A binder for the putative Se/S carrier protein-like domain-containing protein from Clostridium faced a mixed surface. Nonpolar side chains on a helix, a neighbouring strand and nearby loops lay among charged groups and exposed backbone. The chemical problem was to cover the nonpolar parts without stranding polar groups that would otherwise bond to water.

The binder was a nanobody, numbered sequentially along its chain. All structures and changes in binding came from computation, not experiment.

Target sequence: MNSFNDRNFIVIIASSNRGAFLYKKLIELGVNVEIMATPCRLSKGCTRSIKCSREQFDIIKEQAQKYNITINGIYERIIENKKYKYVKVE

Starting nanobody, the first running best: EVQLVESGGGLVQAGESLRLSCAASGSTSSILQWGWYRQPPGKQREGVAAINGKGTTYYAESVKGRFAISKANAKNTVYLQMNSLRPEDTAVYYCKVDDPFNSYWGQGTQVTVSS

Folding the sequences together gives this model.
Amino acid sequence: MNSFNDRNFIVIIASSNRGAFLYKKLIELGVNVEIMATPCRLSKGCTRSIKCSREQFDIIKEQAQKYNITINGIYERIIENKKYKYVKVE
Amino acid sequence: EVQLVESGGGLVQAGESLRLSCAASGSTSSILQWGWYRQPPGKQREGVAAINGKGTTYYAESVKGRFAISKANAKNTVYLQMNSLRPEDTAVYYCKVDDPFNSYWGQGTQVTVSS
């Protein structure tokens, strides 16, 4: 399991309902992730994202594939000049 | 749709203990994860502890062995037992809960640890 301080990655799910479903499944497996609204800079609509650590990528992708949930990208959230900057990593 | 009220903060000396409480009300049946976060002076808010519906707990490395999170399901209340407090633990402590769609935050409670 990862620490709270390594959760700098945001997994974009295009549908709020499917994002909520994926989040629920991850929590049931004991994968300690956060649910959040997708930053407006990363999505045109009100979607949901899963905030996670890099070591959680594989289990998140596996569960998304299992339930036929499309991941629209994974971004690293970086703090630059006291602002968040998002860099696509997948 | 969920309201959170923290309590139990205060001023203590290093080495002492405090217990924080967070009472949840409203649409609490959908909550999947409960957590404590803190914001030290001049720093970003950081995670402290979390507990999920199965009772699995998670801790920041800096608090392992000193802090314990627990919840009383019948009371919709989550607790943070903080032992062996250090000046570095000084912060505003926030309760956070997640349902599948949203996160909800309390207003925060101040913990100040003097040397």

## Step 1: positions 32 and 33

The variant with glycine in place of Leu32 and methionine in place of Gln33 was predicted to be a much weaker binder than the running best. In CDR1, Leu32 had rested against target Tyr23 and Lys24, while Gln33 hydrogen-bonded to the backbone of target Val33. Glycine has no side chain to pack and methionine's cannot donate that bond, so either loss could explain why no reliable complex emerged.

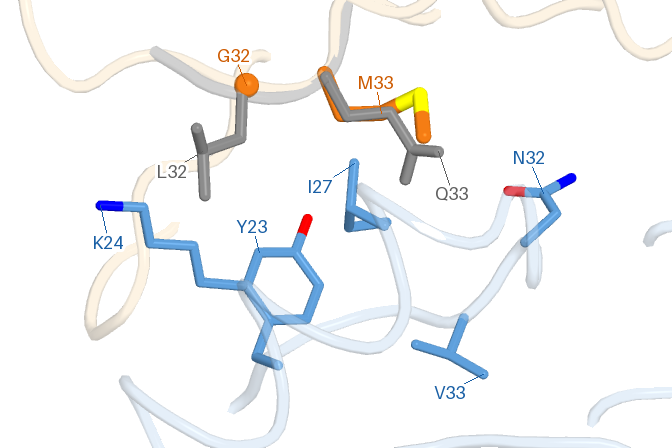
Gly32 and Met33 overlaid on the earlier pose near target Tyr23, Lys24 and Val33, with old side chains gray, new ones orange and target residues blue. The close-ups each come from a single predicted structure, whose polar contacts are dashed; only those that persist from model to model count as bonds in the text.

## Step 2: position 50

Our calculations indicated that valine in place of Ala50 was neutral toward complex formation. Both side chains at this CDR2 position touched target Phe4, and framework Gln44 lost its contact with target Ile79. The extra bulk seemed merely tolerated, and the starting design was kept.

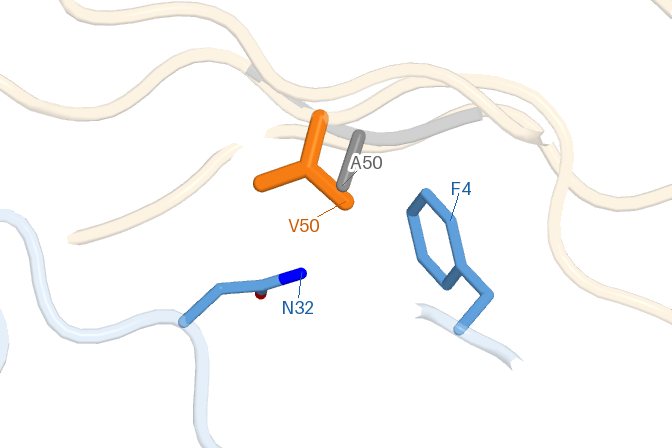
Valine in place of Ala50, with target Phe4 and Asn32.

## Step 3: positions 54 and 100

With leucine in place of Lys54 and tryptophan in place of Pro100, the modelled binder held the target about as firmly. Position 54 traded a hydrogen bond to the backbone of target Glu28 for packing on Ile27. In CDR3, proline had touched target Ala20, whereas tryptophan also reached Gly19, Tyr23, Ile35, Arg48 and Ile50 and hydrogen-bonded to Ser16. However, the pose shifted and CDR1 changed partners, perhaps offsetting the gains. Neither substitution was kept.

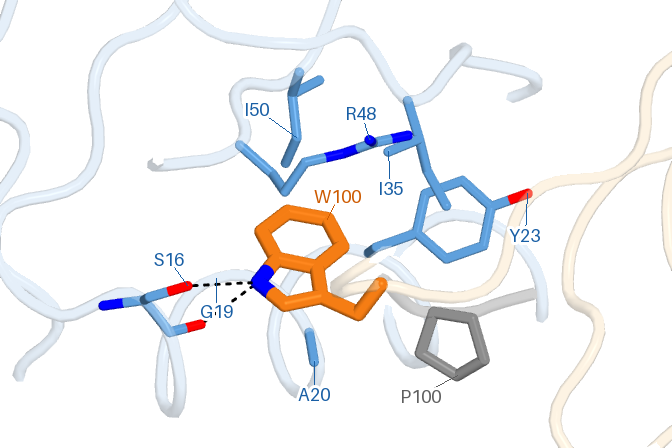
Tryptophan in place of Pro100, with target Ser16, Ala20, Tyr23, Ile35 and Arg48.

## Step 4: positions 32 and 98

With tryptophan in place of Leu32 and leucine in place of Asp98, binding was likely to be far poorer. No dependable pose was found. Asp98 in CDR3 had hydrogen-bonded to target Tyr23 and packed against it and Ile35. Leucine cannot make that bond, and tryptophan may have crowded the same tyrosine.

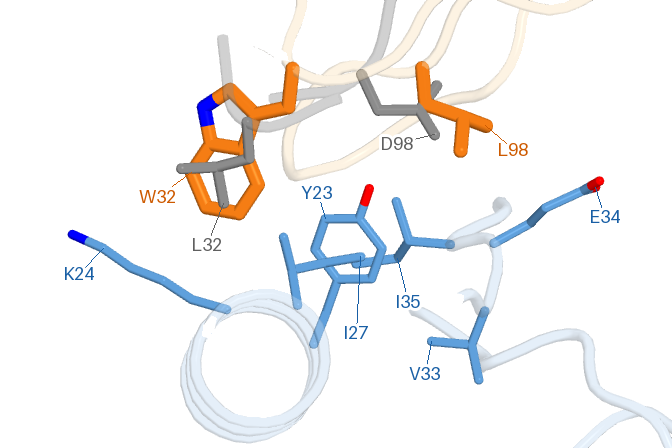
Trp32 and Leu98, with target Tyr23, Lys24 and Ile35.

## Step 5: positions 58 and 103

Phenylalanine in place of Tyr58, together with glycine in place of Ser103, was predicted to enhance affinity. Tyr58 in CDR2 had packed on target Phe4 and Asn32 and hydrogen-bonded to the Gly30 backbone. Lacking the hydroxyl, phenylalanine lay against target Asn2, Gly30 and Asn32. Gly103 in CDR3 gave up serine's bond to the target Ile35 backbone, while framework Tyr37 gained contact with target Glu34. Closer packing may have outweighed the lost bonds, and the pair became the running best.

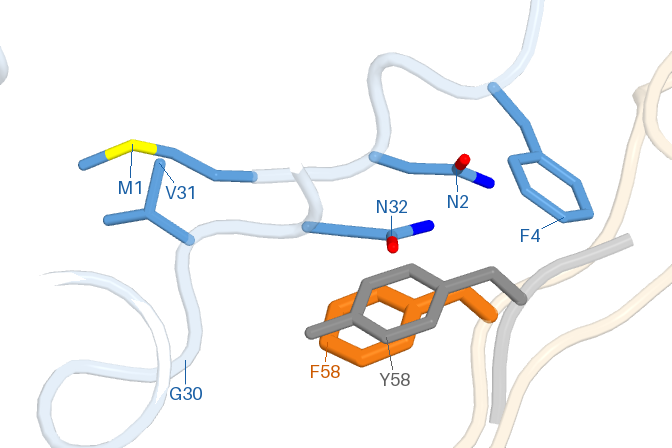
Phenylalanine in place of Tyr58, with target Asn2, Phe4, Gly30 and Asn32.

## Step 6: positions 58 and 100

With proline in place of Phe58 and isoleucine in place of Pro100, the predicted association deteriorated sharply, leaving no credible pose. Proline removed the aromatic ring from target Asn2, Gly30 and Asn32 and may have distorted the binder's strand. Isoleucine could also have reshaped CDR3 beside target Ala20.

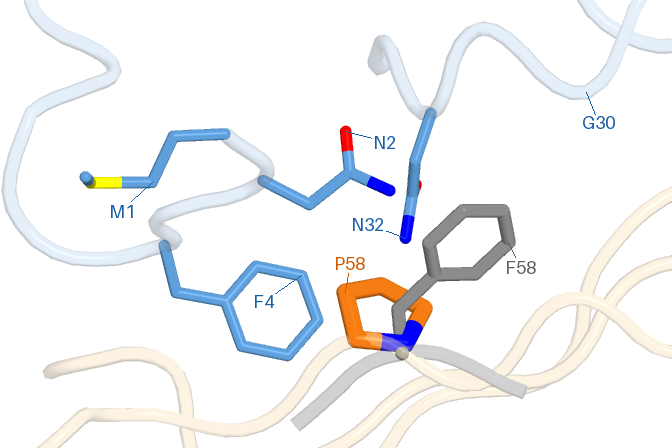
Proline in place of Phe58, with target Asn2, Gly30 and Asn32.

## Step 7: positions 54 and 100

The variant with arginine in place of Lys54 and tryptophan in place of Pro100 was a far weaker binder in the model, without a settled pose. Lys54 had only grazed target Glu28, and Pro100 had met Ala20. Tryptophan had been accommodated in step 3, so its partner substitution or the changed background may have mattered. The contacts did not distinguish these possibilities.

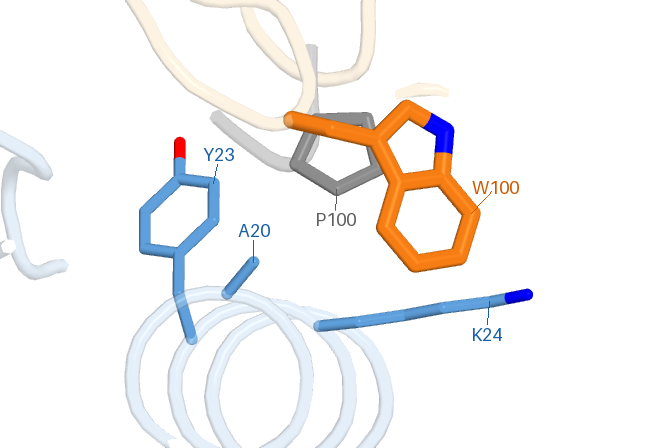
Tryptophan in place of Pro100, with target Ala20, Tyr23 and Lys24.

## Step 8: positions 99 and 100

Our calculations indicated that glutamate in place of Asp99, with threonine in place of Pro100, strongly disfavored complex formation. Asp99 had scarcely reached target Tyr23 and Ile35, and Pro100 had packed on Ala20. With no trustworthy pose to inspect, a change in CDR3 shape was only a plausible explanation.

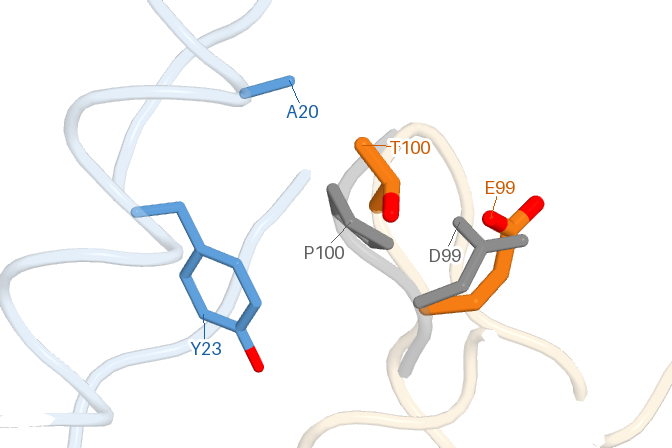
Glu99 and Thr100, with target Ala20 and Tyr23.

## Step 9: positions 58 and 101

With tyrosine in place of Phe58 and tryptophan in place of Phe101, the binder was expected to hold the target less firmly. Tyr58 regained its bond to the target Gly30 backbone but stopped packing on that residue. Trp101 in CDR3 retained contact with target Ala20 and a backbone bond to Arg48, adding Ser16 and Asn17. The added contacts did not explain the decline, and the pair was dropped.

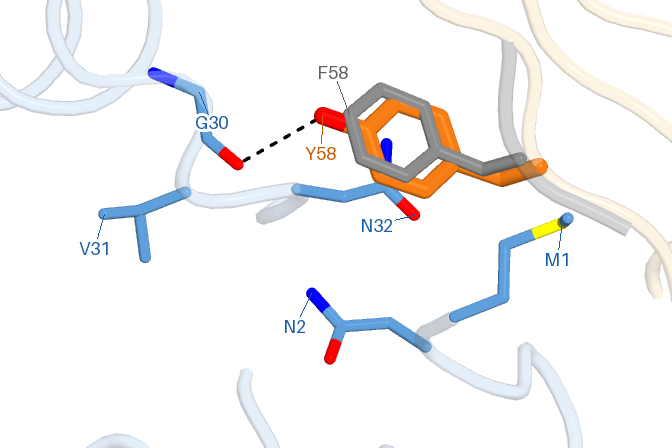
Tyrosine in place of Phe58, with target Asn2, Gly30 and Asn32.

## Step 10: positions 32 and 98

With serine in place of Leu32 and leucine in place of Asp98, binding was likely to be much poorer. No convincing complex formed. Serine offered little nonpolar surface to target Tyr23 and Lys24, and Leu98 again could not hydrogen-bond to Tyr23. Because step 4 shared Leu98, the cost of changing position 32 remained uncertain.

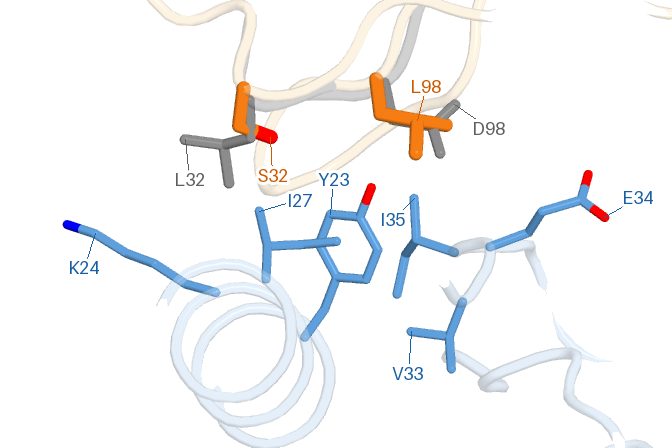
Ser32 and Leu98 overlaid on the earlier pose, with target Tyr23, Lys24 and Ile35.

## Step 11: position 53

Phenylalanine in place of Gly53 was predicted to enhance affinity over the running best. Glycine had made no lasting contact, whereas the ring reached from CDR2 to Ile27 and Glu28 on the target helix. Binder Asn52 gained packing and a hydrogen bond to the backbone of target Ile27, and binder Ala60 met target Phe4. The ring probably covered exposed nonpolar surface and steadied its loop. This single substitution was carried forward.

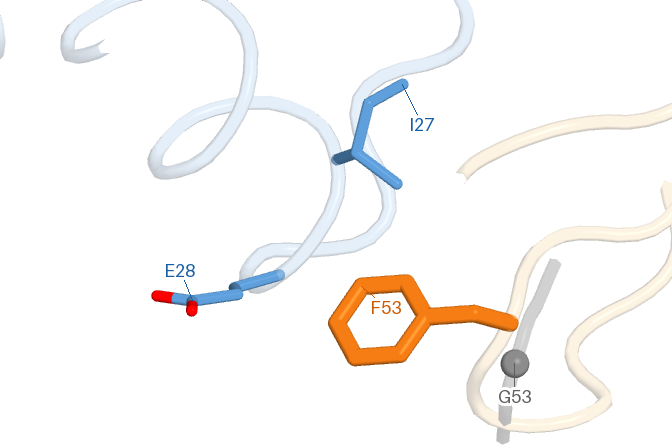
Phenylalanine in place of Gly53, with target Ile27 and Glu28.

## Step 12: positions 53 and 102

With valine in place of Phe53 and histidine in place of Asn102, the modelled association deteriorated. Valine only brushed target Ile27, and the Asn52 hydrogen bond and Ala60 contact disappeared. His102 in CDR3 preserved asparagine's bond to target Arg48, making valine's shorter reach the likelier cause. Phe53 and Asn102 stayed.

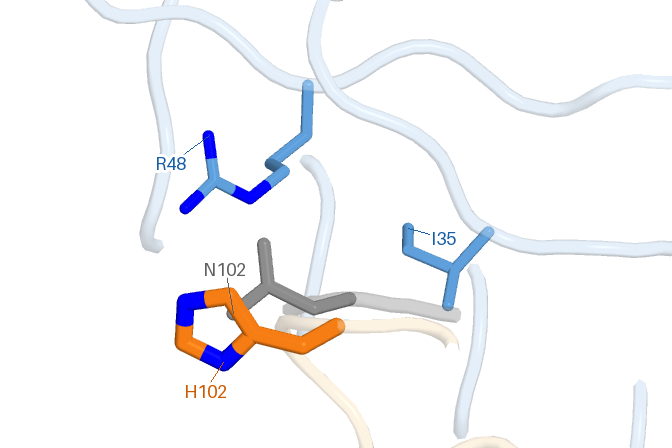
Histidine in place of Asn102, with target Ile35 and Arg48.

## Step 13: positions 101 and 102

The variant with lysine in place of Phe101 and valine in place of Asn102 was computed to be a much weaker binder. Lys101 kept the backbone bond to target Arg48 but lost the packing on Ala20. Val102 lost its predecessor's bond to Arg48 and hardly reached target Ile35. A positive charge near the arginine may have compounded these losses.

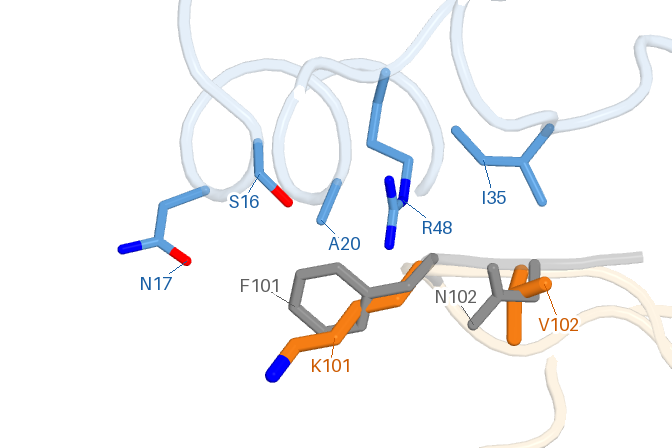
Lys101 and Val102, with target Ala20, Ile35 and Arg48.

## Step 14: position 56

Our calculations indicated that glycine in place of Thr56 was neutral toward complex formation. This CDR2 threonine had no persistent partner, and glycine merely skimmed target Asn32. The Asn52 hydrogen bond and Ala60 contact vanished, suggesting that neither was essential. Thr56 was retained.

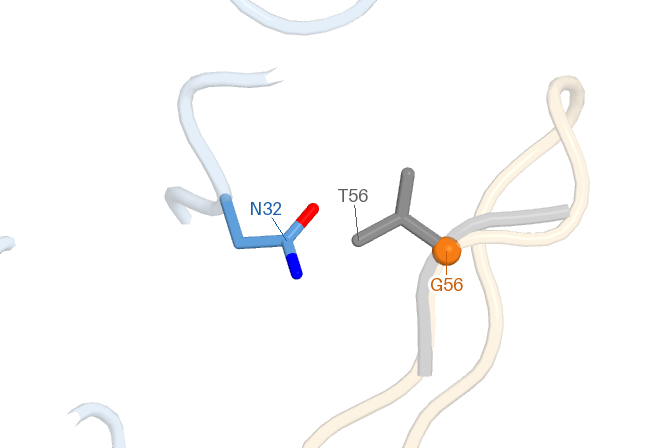
Glycine in place of Thr56 near target Asn32, with the old binder overlaid on the new pose.

## Step 15: positions 50 and 98

With valine in place of Ala50 and tyrosine in place of Asp98, the binder was predicted to hold the target more firmly. Val50 packed on target Phe4, which alanine by now barely reached. Tyr98 kept the packing on target Tyr23 and Ile35 and both touched and hydrogen-bonded to Glu34, removing a negative charge from that acid's vicinity. Binder Gln33 took over bonding to target Tyr23 and packed on Ile27, losing a bond to Asn32. Binder Tyr37 lost its bond to target Arg7 and its packing on Glu34.

Valine alone had been neutral in step 2, which pointed toward tyrosine, although the background differed. Both entered the running best.

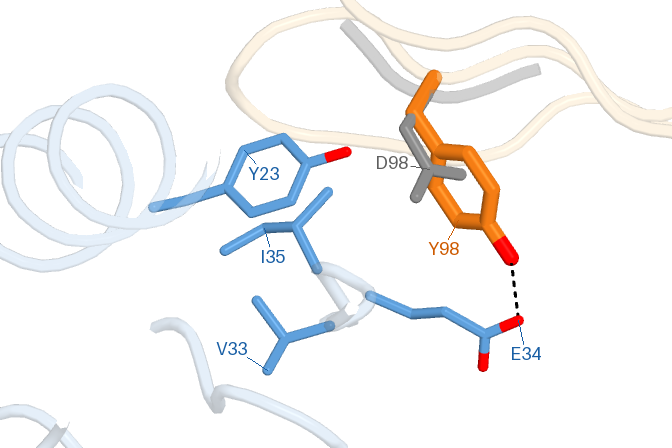
Tyrosine in place of Asp98, with target Tyr23, Glu34 and Ile35.

## Step 16: positions 58 and 100

With tyrosine in place of Phe58 and alanine in place of Pro100, binding was likely to be poorer. Tyr58 bonded to the target Gly30 backbone and still packed on Gly30 and Asn32, but lost Met1, Asn2 and Phe4. Ala100 packed on target Ala20, which proline had only grazed. As in step 9, the hydroxyl may have held the ring less favorably, though it was never tested alone. Neither substitution was kept.

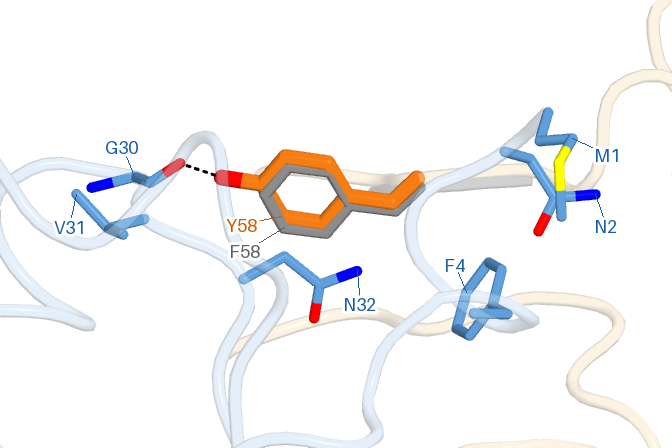
Tyrosine in place of Phe58, with target Met1, Asn2, Phe4, Gly30 and Asn32.

## The overall best design

The step 15 design, carrying Val50, Phe53, Phe58, Tyr98 and Gly103, had a confidently modelled interface and was predicted to bind far better than the start.

Final sequence: EVQLVESGGGLVQAGESLRLSCAASGSTSSILQWGWYRQPPGKQREGVAVINFKGTTFYAESVKGRFAISKANAKNTVYLQMNSLRPEDTAVYYCKVYDPFNGYWGQGTQVTVSS

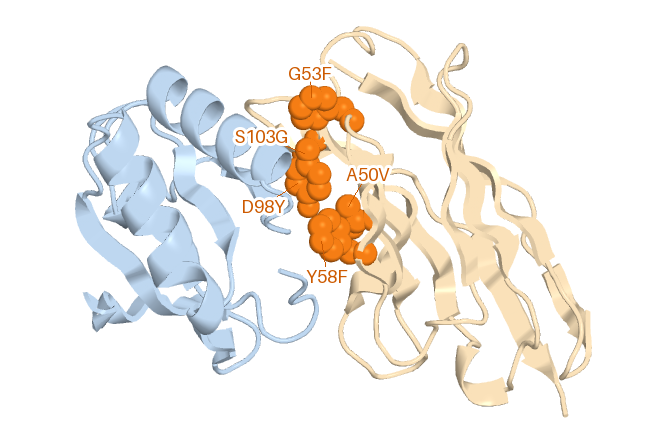
The final complex, with the target pale blue, the binder pale orange and side chains that differ from the start as orange spheres.

## What the predictions favored

The predictions favored aromatic side chains spread across the site: Phe53 on target Ile27 and Glu28, Phe58 across the target's N-terminus, Gly30 and Asn32, and Phe101 on target Ala20. Position 98 suited tyrosine, which could both pack on target Tyr23 and Ile35 and bond to Glu34. Aliphatic Leu32 covered target Tyr23 and Lys24, and a small nonpolar residue at 50 met target Phe4. Polar partners completed the interface, with Gln33 bonding to target Tyr23 and Val33, Tyr37 to Glu34, and Asn102 to Arg48.

The changes to avoid, all seen only in pairs, were replacing Leu32, shrinking Phe53, putting tyrosine or proline at 58 or leucine at 98, and combining lysine at 101 with valine at 102. Proline remained the safest choice at 100, where no variant improved predicted binding, even with many more contacts.